# Remodelling a nanobody surface against a phage tail assembly protein

Near the end of a target helix, a phenylalanine lies open to the binder, followed by a short run of small residues and then a loop rich in acidic ones. That ring is the most distinctive feature of a site that is otherwise a greasy helical groove with charged edges. The target is a phage tail assembly protein from Phyllobacteriaceae, and the binder is a nanobody. Every structure and every shift in binding described here came from computation; none was measured at the bench.

Target sequence: MRFDLRSPINRDDIHINTVVLRKPTLADRIALAKGFAGIEPTEDAKQGREMAVAMVARLCDLPPAAVRSMAIGDFRLITEAAIAALEGGNSNA

Starting nanobody: QVQLQESGGGLVQAGGSLRLSCAVSGITKGIILQYWYRQAPGKQRELVAIILVGGITIYADSAKGRFTISRDNTKNTVYLQMDNLKPEDTAVYYCNANTPFGSYWGQGTQVTVSS

A model of the two together, with the target as the first chain:
Amino acid sequence: MRFDLRSPINRDDIHINTVVLRKPTLADRIALAKGFAGIEPTEDAKQGREMAVAMVARLCDLPPAAVRSMAIGDFRLITEAAIAALEGGNSNA
Amino acid sequence: QVQLQESGGGLVQAGGSLRLSCAVSGITKGIILQYWYRQAPGKQRELVAIILVGGITIYADSAKGRFTISRDNTKNTVYLQMDNLKPEDTAVYYCNANTPFGSYWGQGTQVTVSS
Repeated sequence: MRFDLRSPINRDDIHINTVVLRKPTLADRIALAKGFAGIEPTEDAKQGREMAVAMVARLCDLPPAAVRSMAIGDFRLITEAAIAALEGGNSNA
Repeated sequence: QVQLQESGGGLVQAGGSLRLSCAVSGITKGIILQYWYRQAPGKQRELVAIILVGGITIYADSAKGRFTISRDNTKNTVYLQMDNLKPEDTAVYYCNANTPFGSYWGQGTQVTVSS
């Protein structure tokens, strides 16, 4: 799934206008689950935000720092698509 | 406005079963984790079970083998099936939904297990 960023990511030697969200593999699901295991919940959004950064970074093949630099609107849309992709895989197992 | 509503609590004899529900409204997308916690009088809140986006589940040692967390995405509802209940399971049970933009708690439902 392809996303044209409304606000391109510009880092020193990285310039990104477009992000491609891959279809999750079993390996992707296992790696994300291991990264989430043992995380203690918090009363703020920090935990959910860092988990979303990890999901997007892995499924879009981006450094986490690039994901953190996304404009909030781009990040929200891509995060929602990543969640939908992860949820859809379980319904058709 | 995001609301979580727990239901299904009550009084049950030891060895019995209950099924708790947590219905989420005001959010249908972006939930990354959902939790069940419990708090007994005079004790700290403790984790019971977690369900992650994608359906992976994690249980506290006290819940393993007796409790099952599950999710119905069509109803946006999380369940906690509690079997072989013990008096030590007596507590207020809370659900939580965690998103990139907020962490939301329900009001709690009382579970009382009589000996």

Residues are numbered sequentially along each chain as shown. The phenylalanine is Phe36 of the target. In the starting model, Leu52 from the binder's CDR2 lay against it, while Ile56 and Ile58 covered the target's Ala33 and Ala37. CDR1 placed Ile32 and Leu33 over the target's Met51, with Lys29 near Glu80. From CDR3, Phe101 reached the target's Ile72, Phe75 and Arg76, and Ser103 met the acidic loop at Thr42 and Glu43. Each step below made one substitution in the template, meaning the best design up to that point.

## 1. p.Ile32Val

The reading on p.Ile32Val was a probable gain in affinity, and a plain one. Ile32, in CDR1, had packed on the target's Met51, Met55 and Ile83. Val32 kept all of these and also met Gly48. A slightly smaller aliphatic side chain may have settled more easily among these residues. The substitution was carried into the template.

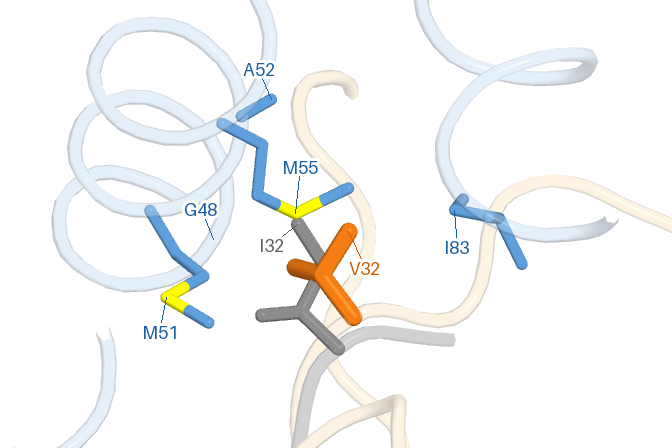
Close-up of p.Ile32Val, with the old side chain in gray, the new one in orange, and the target's Gly48, Met51, Ala52, Met55 and Ile83 in blue. In every panel, a dashed line is a polar contact in that particular model; the text follows the consensus of the predictions, so the two can differ.

## 2. p.Phe101Leu

In the model, p.Phe101Leu rendered the binder about as sticky toward the target as before. Phe101, in CDR3, had packed on the target's Ile72, Phe75 and Arg76. Leu101 left them and made only a glancing approach to Ala45, and the whole binder shifted its pose. Binder residues Leu33, Ile50 and Leu52 picked up contacts with Met51, Ala37 and Arg29, which may have offset the lost aromatic packing. The template kept Phe101.

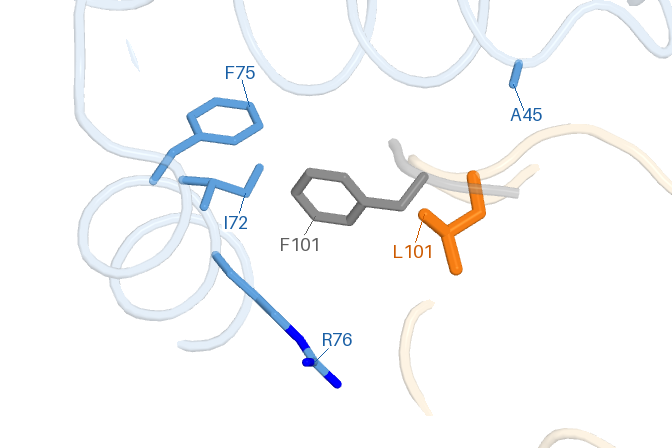
Close-up of p.Phe101Leu with the target's Ala45, Ile72, Phe75 and Arg76.

## 3. p.Leu33Phe

Carrying p.Leu33Phe, the binder was predicted to attach with roughly equal firmness. Leu33, in CDR1, had packed on the target's Gln47; Phe33 held that contact and added Met51. Elsewhere, the binder's Val32 lost Ile83, Pro100 lost Gly48, and Ser103 lost its hydrogen bond to the backbone of Glu43. The larger ring gained local packing, but probably at the expense of its neighbors. Leu33 stayed.

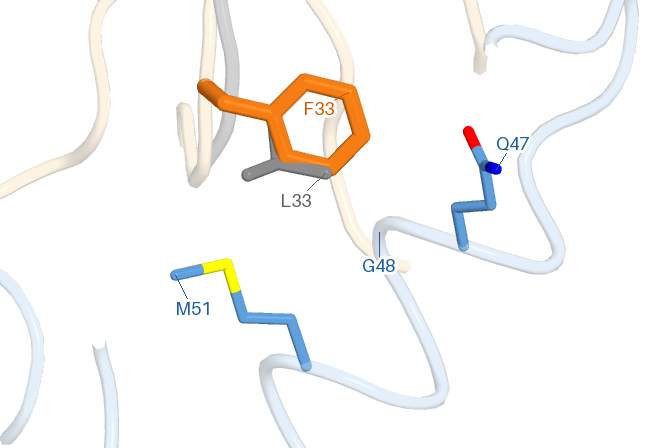
Close-up of p.Leu33Phe with the target's Gln47, Gly48 and Met51.

## 4. p.Gly54Ala

As a variant of the template, p.Gly54Ala was predicted to be an about equally effective binder. Gly54, in CDR2, had only loose contact with the target's Arg29, Leu86 and Glu87, and Ala54 had no lasting contact at all. The binder's Arg45 also lost a salt bridge with Glu43, while Leu33 gained Met51. A single added methyl group at a loosely engaged position would be expected to matter little. Gly54 was retained.

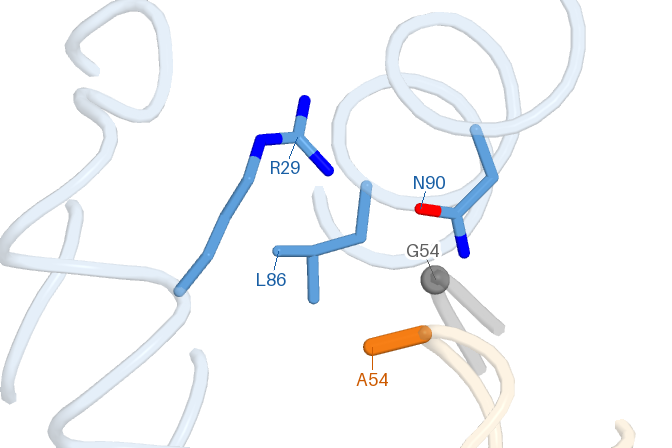
Close-up of p.Gly54Ala with the target's Arg29, Leu86 and Asn90.

## 5. p.Val53Trp

Modeling suggested that, upon p.Val53Trp, the binder broadly retained its affinity for the target. Val53, in CDR2, had packed on the target's Met55, Ile83, Leu86 and Glu87. Trp53 gave up Ile83 but spread onto Leu32, Ala33 and Met51. Meanwhile, the binder's Val32 lost Met55 and Ile83, and Leu52 lost Met51. The bulky indole probably displaced nearby packing as it added its own. Val53 remained in the template.

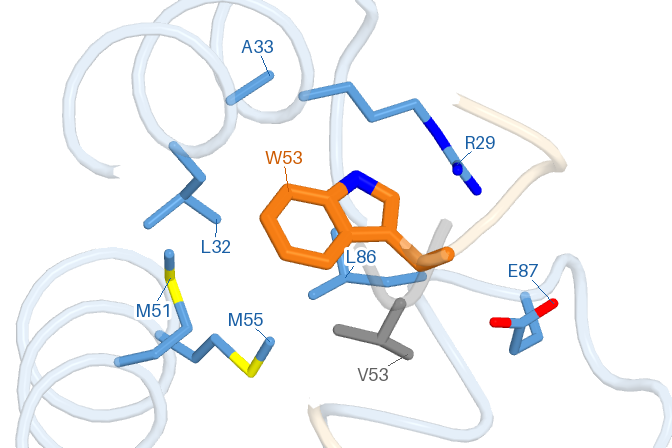
Close-up of p.Val53Trp with the target's Arg29, Leu32, Ala33, Met51, Met55, Leu86 and Glu87.

## 6. p.Leu52Thr

The reading on p.Leu52Thr was probably no real difference in affinity. Leu52, in CDR2, had packed on the target's Phe36 and Met51, and Thr52 touched the same pair. The binder's Leu33 and Val53 gained Met51 and Phe36, respectively. That extra greasy contact may have compensated for a smaller, more polar side chain. Leu52 was kept.

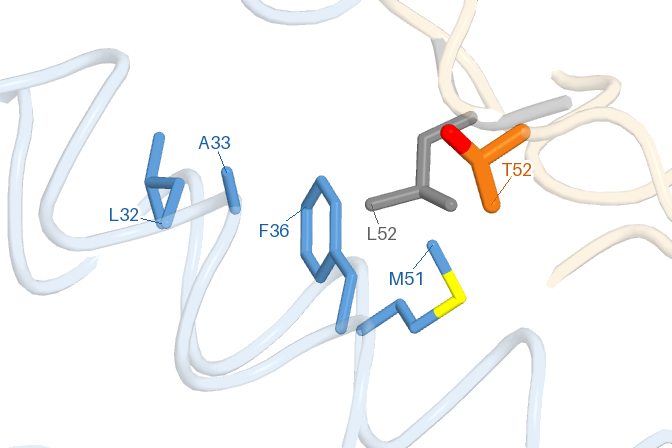
Close-up of p.Leu52Thr with the target's Leu32, Ala33, Phe36 and Met51.

## 7. p.Gly102Asp

In the model, p.Gly102Asp rendered the binder plainly stickier toward the target. Residue 102, in CDR3, brushed only lightly against the target's Ala45 both before and after. Other changes were mixed: the binder's Leu33, Ile58 and Asn98 gained packing on Met51, Phe36 and Gly48, while Asn98 lost a hydrogen bond to the backbone of Asp44 and Pro100 let go of Gly48 and Arg49. The contacts at residue 102 itself do not explain the predicted gain. Asp102 joined Val32 in the template.

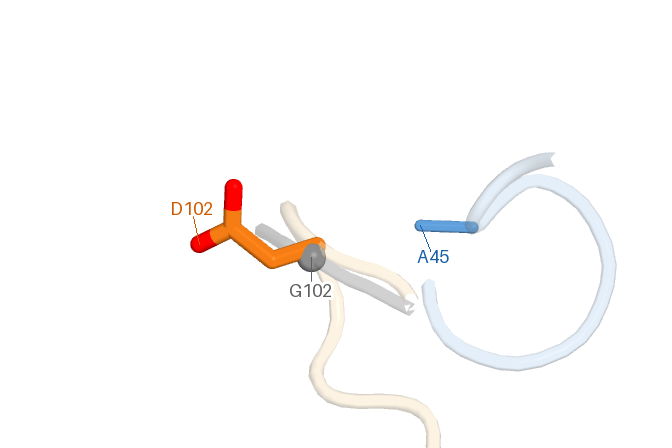
Close-up of p.Gly102Asp with the target's Ala45.

## 8. p.Ile58Lys

Carrying p.Ile58Lys, the binder was predicted to attach far more firmly. Ile58, in CDR2, had packed on the target's Phe36. Lys58 kept that packing, and its side chain also formed hydrogen bonds to the backbone of Ala37 and Ile39. A long, charged side chain can lie along a ring and still satisfy polar backbone beyond it, which is a likely reason for the gain. The binder's Val32 lost several contacts, but Leu33 gained Ile39 and Tyr37 gained Glu43. Lys58 was carried forward.

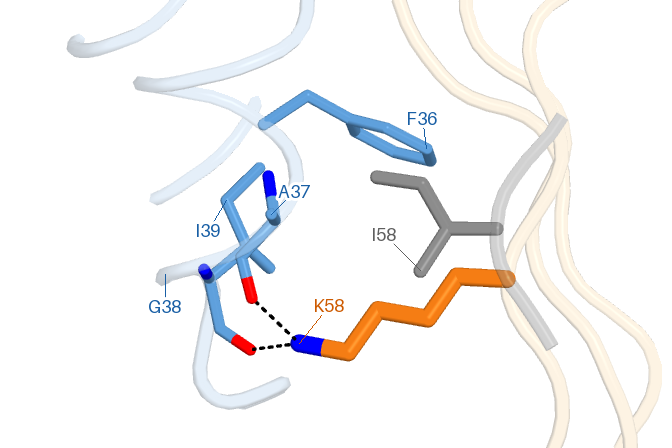
Close-up of p.Ile58Lys with the target's Phe36, Ala37, Gly38 and Ile39.

## 9. p.Val32Leu

As a variant of the template, p.Val32Leu was predicted to be a far weaker binder of the target. Val32 now packed on Met51 alone, whereas Leu32 reached Gly48, Met51, Ala52, Met55 and Ile83. More contact at this position therefore did not bring stronger predicted binding. The binder's Leu33 lost Phe36 and Ile39, and Tyr37 lost Glu43, so the larger side chain may have disturbed its surroundings. Val32 stayed.

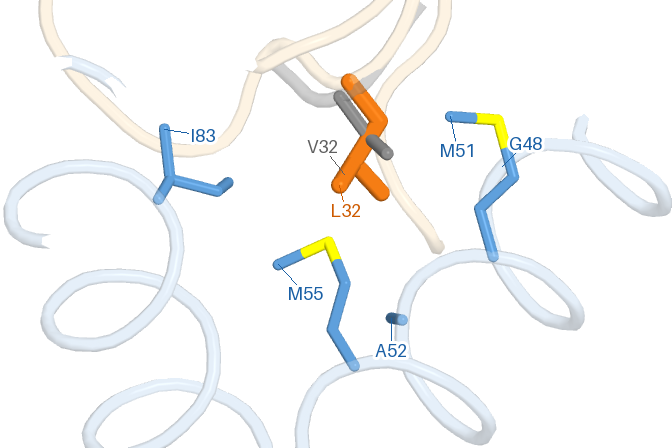
Close-up of p.Val32Leu with the target's Gly48, Met51, Ala52, Met55 and Ile83.

## 10. p.Lys58Gln

Modeling suggested that, upon p.Lys58Gln, the binder lost a great deal of affinity for the target. Gln58 still packed on Phe36, but its side chain hydrogen-bonded to the backbone of Phe36 rather than to that of Ala37 and Ile39. The binder's Leu33 also lost Ile39. Glutamine is polar but shorter and uncharged, so it probably could not replace lysine here. Lys58 was retained.

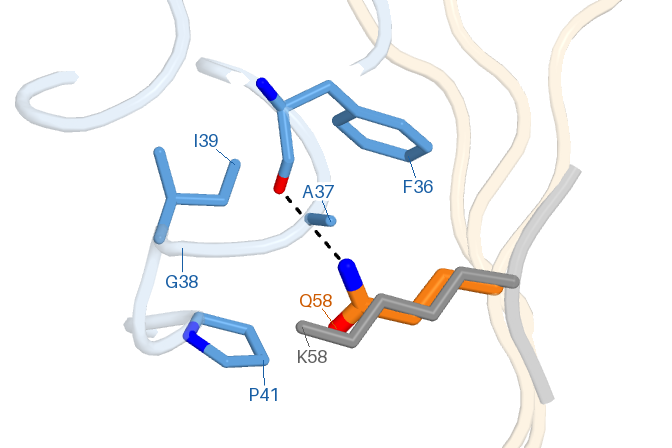
Close-up of p.Lys58Gln with the target's Phe36, Ala37, Gly38, Ile39 and Pro41.

## 11. p.Leu33Glu

The reading on p.Leu33Glu was a probable loss in affinity, and a large one. Leu33 had packed on the target's Phe36, Ile39, Gln47 and Met51. Glu33 kept only Met51 from that set and added a hydrogen bond to the backbone of Gly48. A negative charge is poorly suited to a largely greasy pocket, and one new polar contact probably did not repay the lost packing. Leu33 stayed in place.

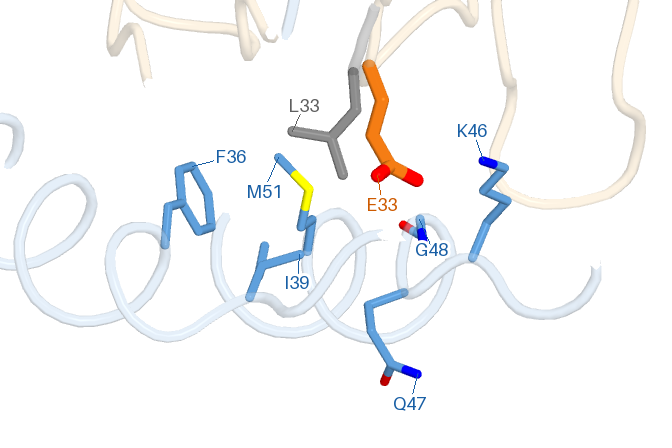
Close-up of p.Leu33Glu with the target's Phe36, Ile39, Lys46, Gln47, Gly48 and Met51.

## 12. p.Leu52Val

In the model, p.Leu52Val rendered the binder far less sticky toward the target. Yet Val52 packed on the same Phe36 and Met51 as Leu52 had. The recorded losses lay nearby, where the binder's Leu33 left Ile39 and Tyr37 left Glu43. These changes seem too modest to account for so large a drop, particularly as threonine, a side chain of similar size, had been tolerated here in an earlier template. Leu52 was kept.

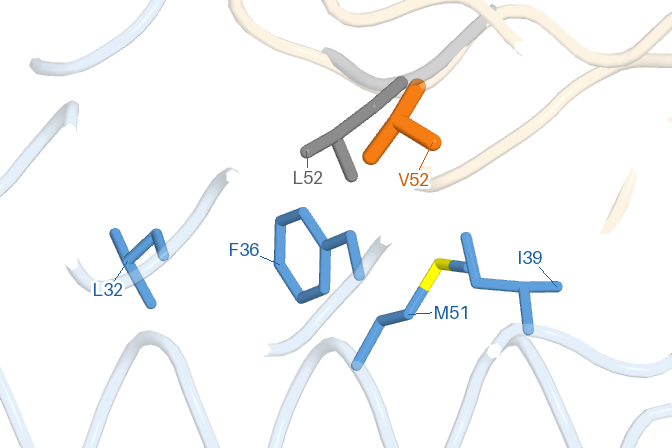
Close-up of p.Leu52Val with the target's Leu32, Phe36, Ile39 and Met51.

## 13. p.Ser103Arg

Carrying p.Ser103Arg, the binder was predicted to attach less firmly, a plain loss. Ser103, in CDR3, had hydrogen-bonded to the backbone of Glu43 and packed on Asp44. Arg103 bonded to the backbone of Thr42 and Glu43 and packed on Glu43, Asp44 and Ala45. A positive charge beside acidic residues would normally look favorable, so the local contacts do not explain the loss. Farther away, the binder's Leu33 lost Ile39 and Met51. Ser103 remained.

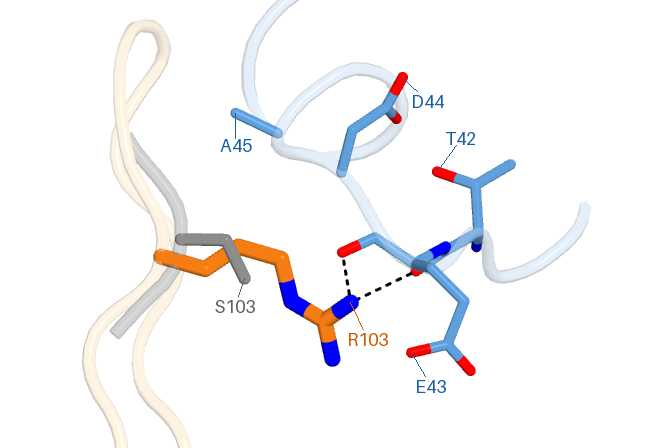
Close-up of p.Ser103Arg with the target's Thr42, Glu43, Asp44 and Ala45.

## 14. p.Val53Leu

As a variant of the template, p.Val53Leu was predicted to be a far weaker binder of the target. Leu53 met the same Met55, Ile83, Leu86 and Glu87 as Val53. The binder's Leu33 and Ile50 both lost Phe36, and Tyr37 lost Glu43. Size alone is not a convincing reason, since the much larger tryptophan had been neutral here in an earlier template. Val53 was retained.

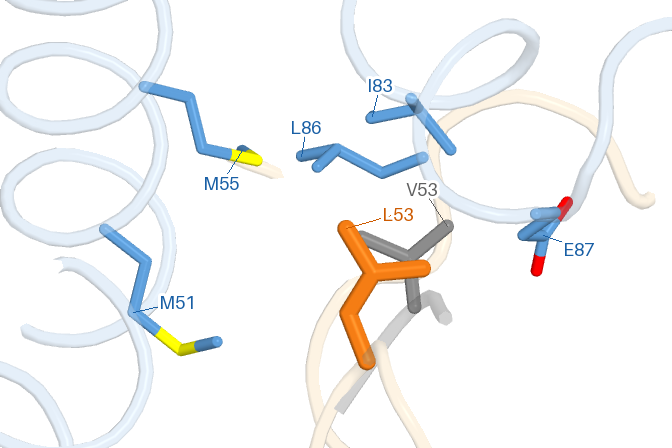
Close-up of p.Val53Leu with the target's Met51, Met55, Ile83, Leu86 and Glu87.

## 15. p.Lys29Pro

Modeling suggested that, upon p.Lys29Pro, the binder lost much of its affinity for the target. Lys29, in CDR1, had packed on Glu80, and Pro29 hardly met it. The binder's Leu33 and Tyr37 also lost Ile39 and Glu43. Removing a positive charge that faced an acidic residue is a plausible cause. Lys29 was kept.

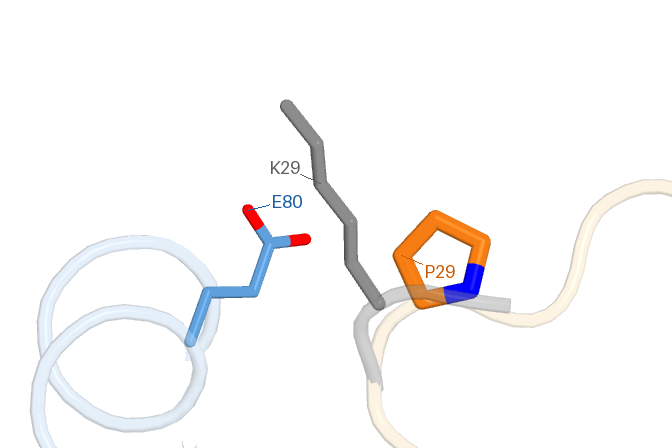
Close-up of p.Lys29Pro with the target's Glu80.

## 16. p.Gly54Thr

The reading on p.Gly54Thr was probably no real difference in affinity. Gly54 had skirted the target's Arg29, Leu86 and Glu87, while Thr54 packed on Leu86. This position lies at the margin of the interface, where one added contact probably contributes little. Gly54 stayed in the template.

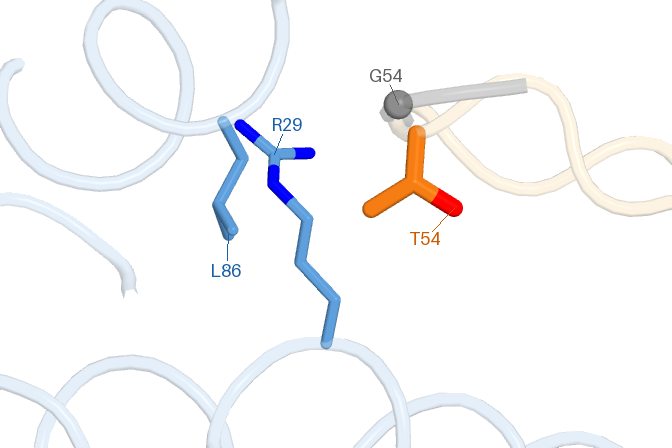
Close-up of p.Gly54Thr with the target's Arg29 and Leu86.

## 17. p.Lys58Tyr

In the model, p.Lys58Tyr rendered the binder far less sticky toward the target. Tyr58 packed on Ala33, Phe36 and Ala37 and hydrogen-bonded to the backbone of Ala33, but the bonds to the backbone of Ala37 and Ile39 were gone. Aromatic packing on Phe36 probably did not make up for losing lysine's charged reach. Lys58 was retained.

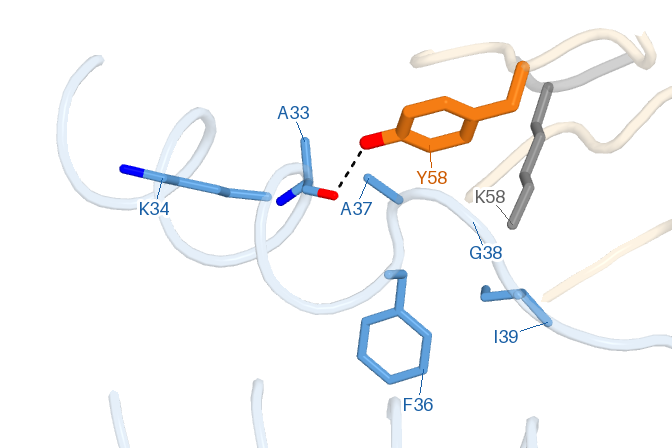
Close-up of p.Lys58Tyr with the target's Ala33, Lys34, Phe36, Ala37, Gly38 and Ile39.

## The best design

The overall best design was the template after p.Ile58Lys, which combined Val32, Asp102 and Lys58. Its predicted affinity was far higher than that of the starting nanobody.

Final nanobody: QVQLQESGGGLVQAGGSLRLSCAVSGITKGIVLQYWYRQAPGKQRELVAIILVGGITKYADSAKGRFTISRDNTKNTVYLQMDNLKPEDTAVYYCNANTPFDSYWGQGTQVTVSS

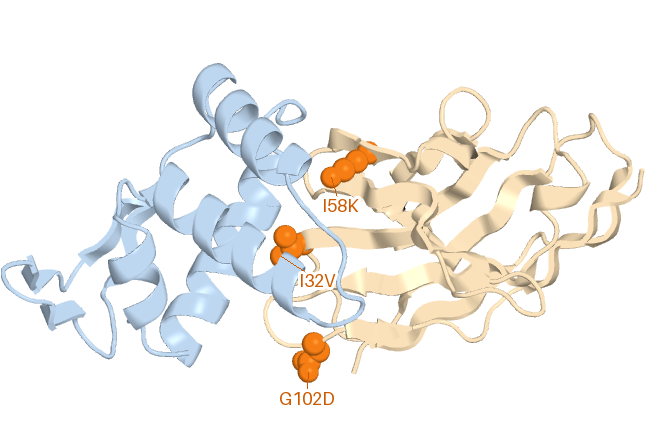
The whole final complex, with the target in pale blue, the binder in pale orange, and the side chains that differ from the start as orange spheres.

## What this target wants from a binder

The predictions favor a lysine at position 58 above all. It lay on the target's Phe36 and bonded to the backbone just beyond it, and isoleucine, glutamine and tyrosine each fell far short. Something both long and positively charged appears to suit this spot.

Position 32 favored a compact aliphatic side chain: valine ranked ahead of isoleucine and leucine, even though leucine touched more of the target. Position 33 called for a hydrophobic residue over Phe36, Ile39 and Met51. Phenylalanine was tolerated in an earlier template, but glutamate was strongly disfavored. Lysine at position 29, near Glu80, was also worth keeping over proline.

Leu52 and Val53 are best left alone in the final design, although the reason is unclear, because earlier templates had accepted threonine and tryptophan there. Asp102 was predicted to help, without an evident contact to explain it. Ser103 was preferred to arginine despite the acidic loop, so matching charges is not a sufficient guide. Position 54 was permissive, and Phe101 could become leucine with little predicted change, though only through a shifted pose.

The broader lesson the predictions favor is to avoid burying a negative charge in the greasy groove, and not to assume that a larger side chain with more contacts will raise the predicted affinity.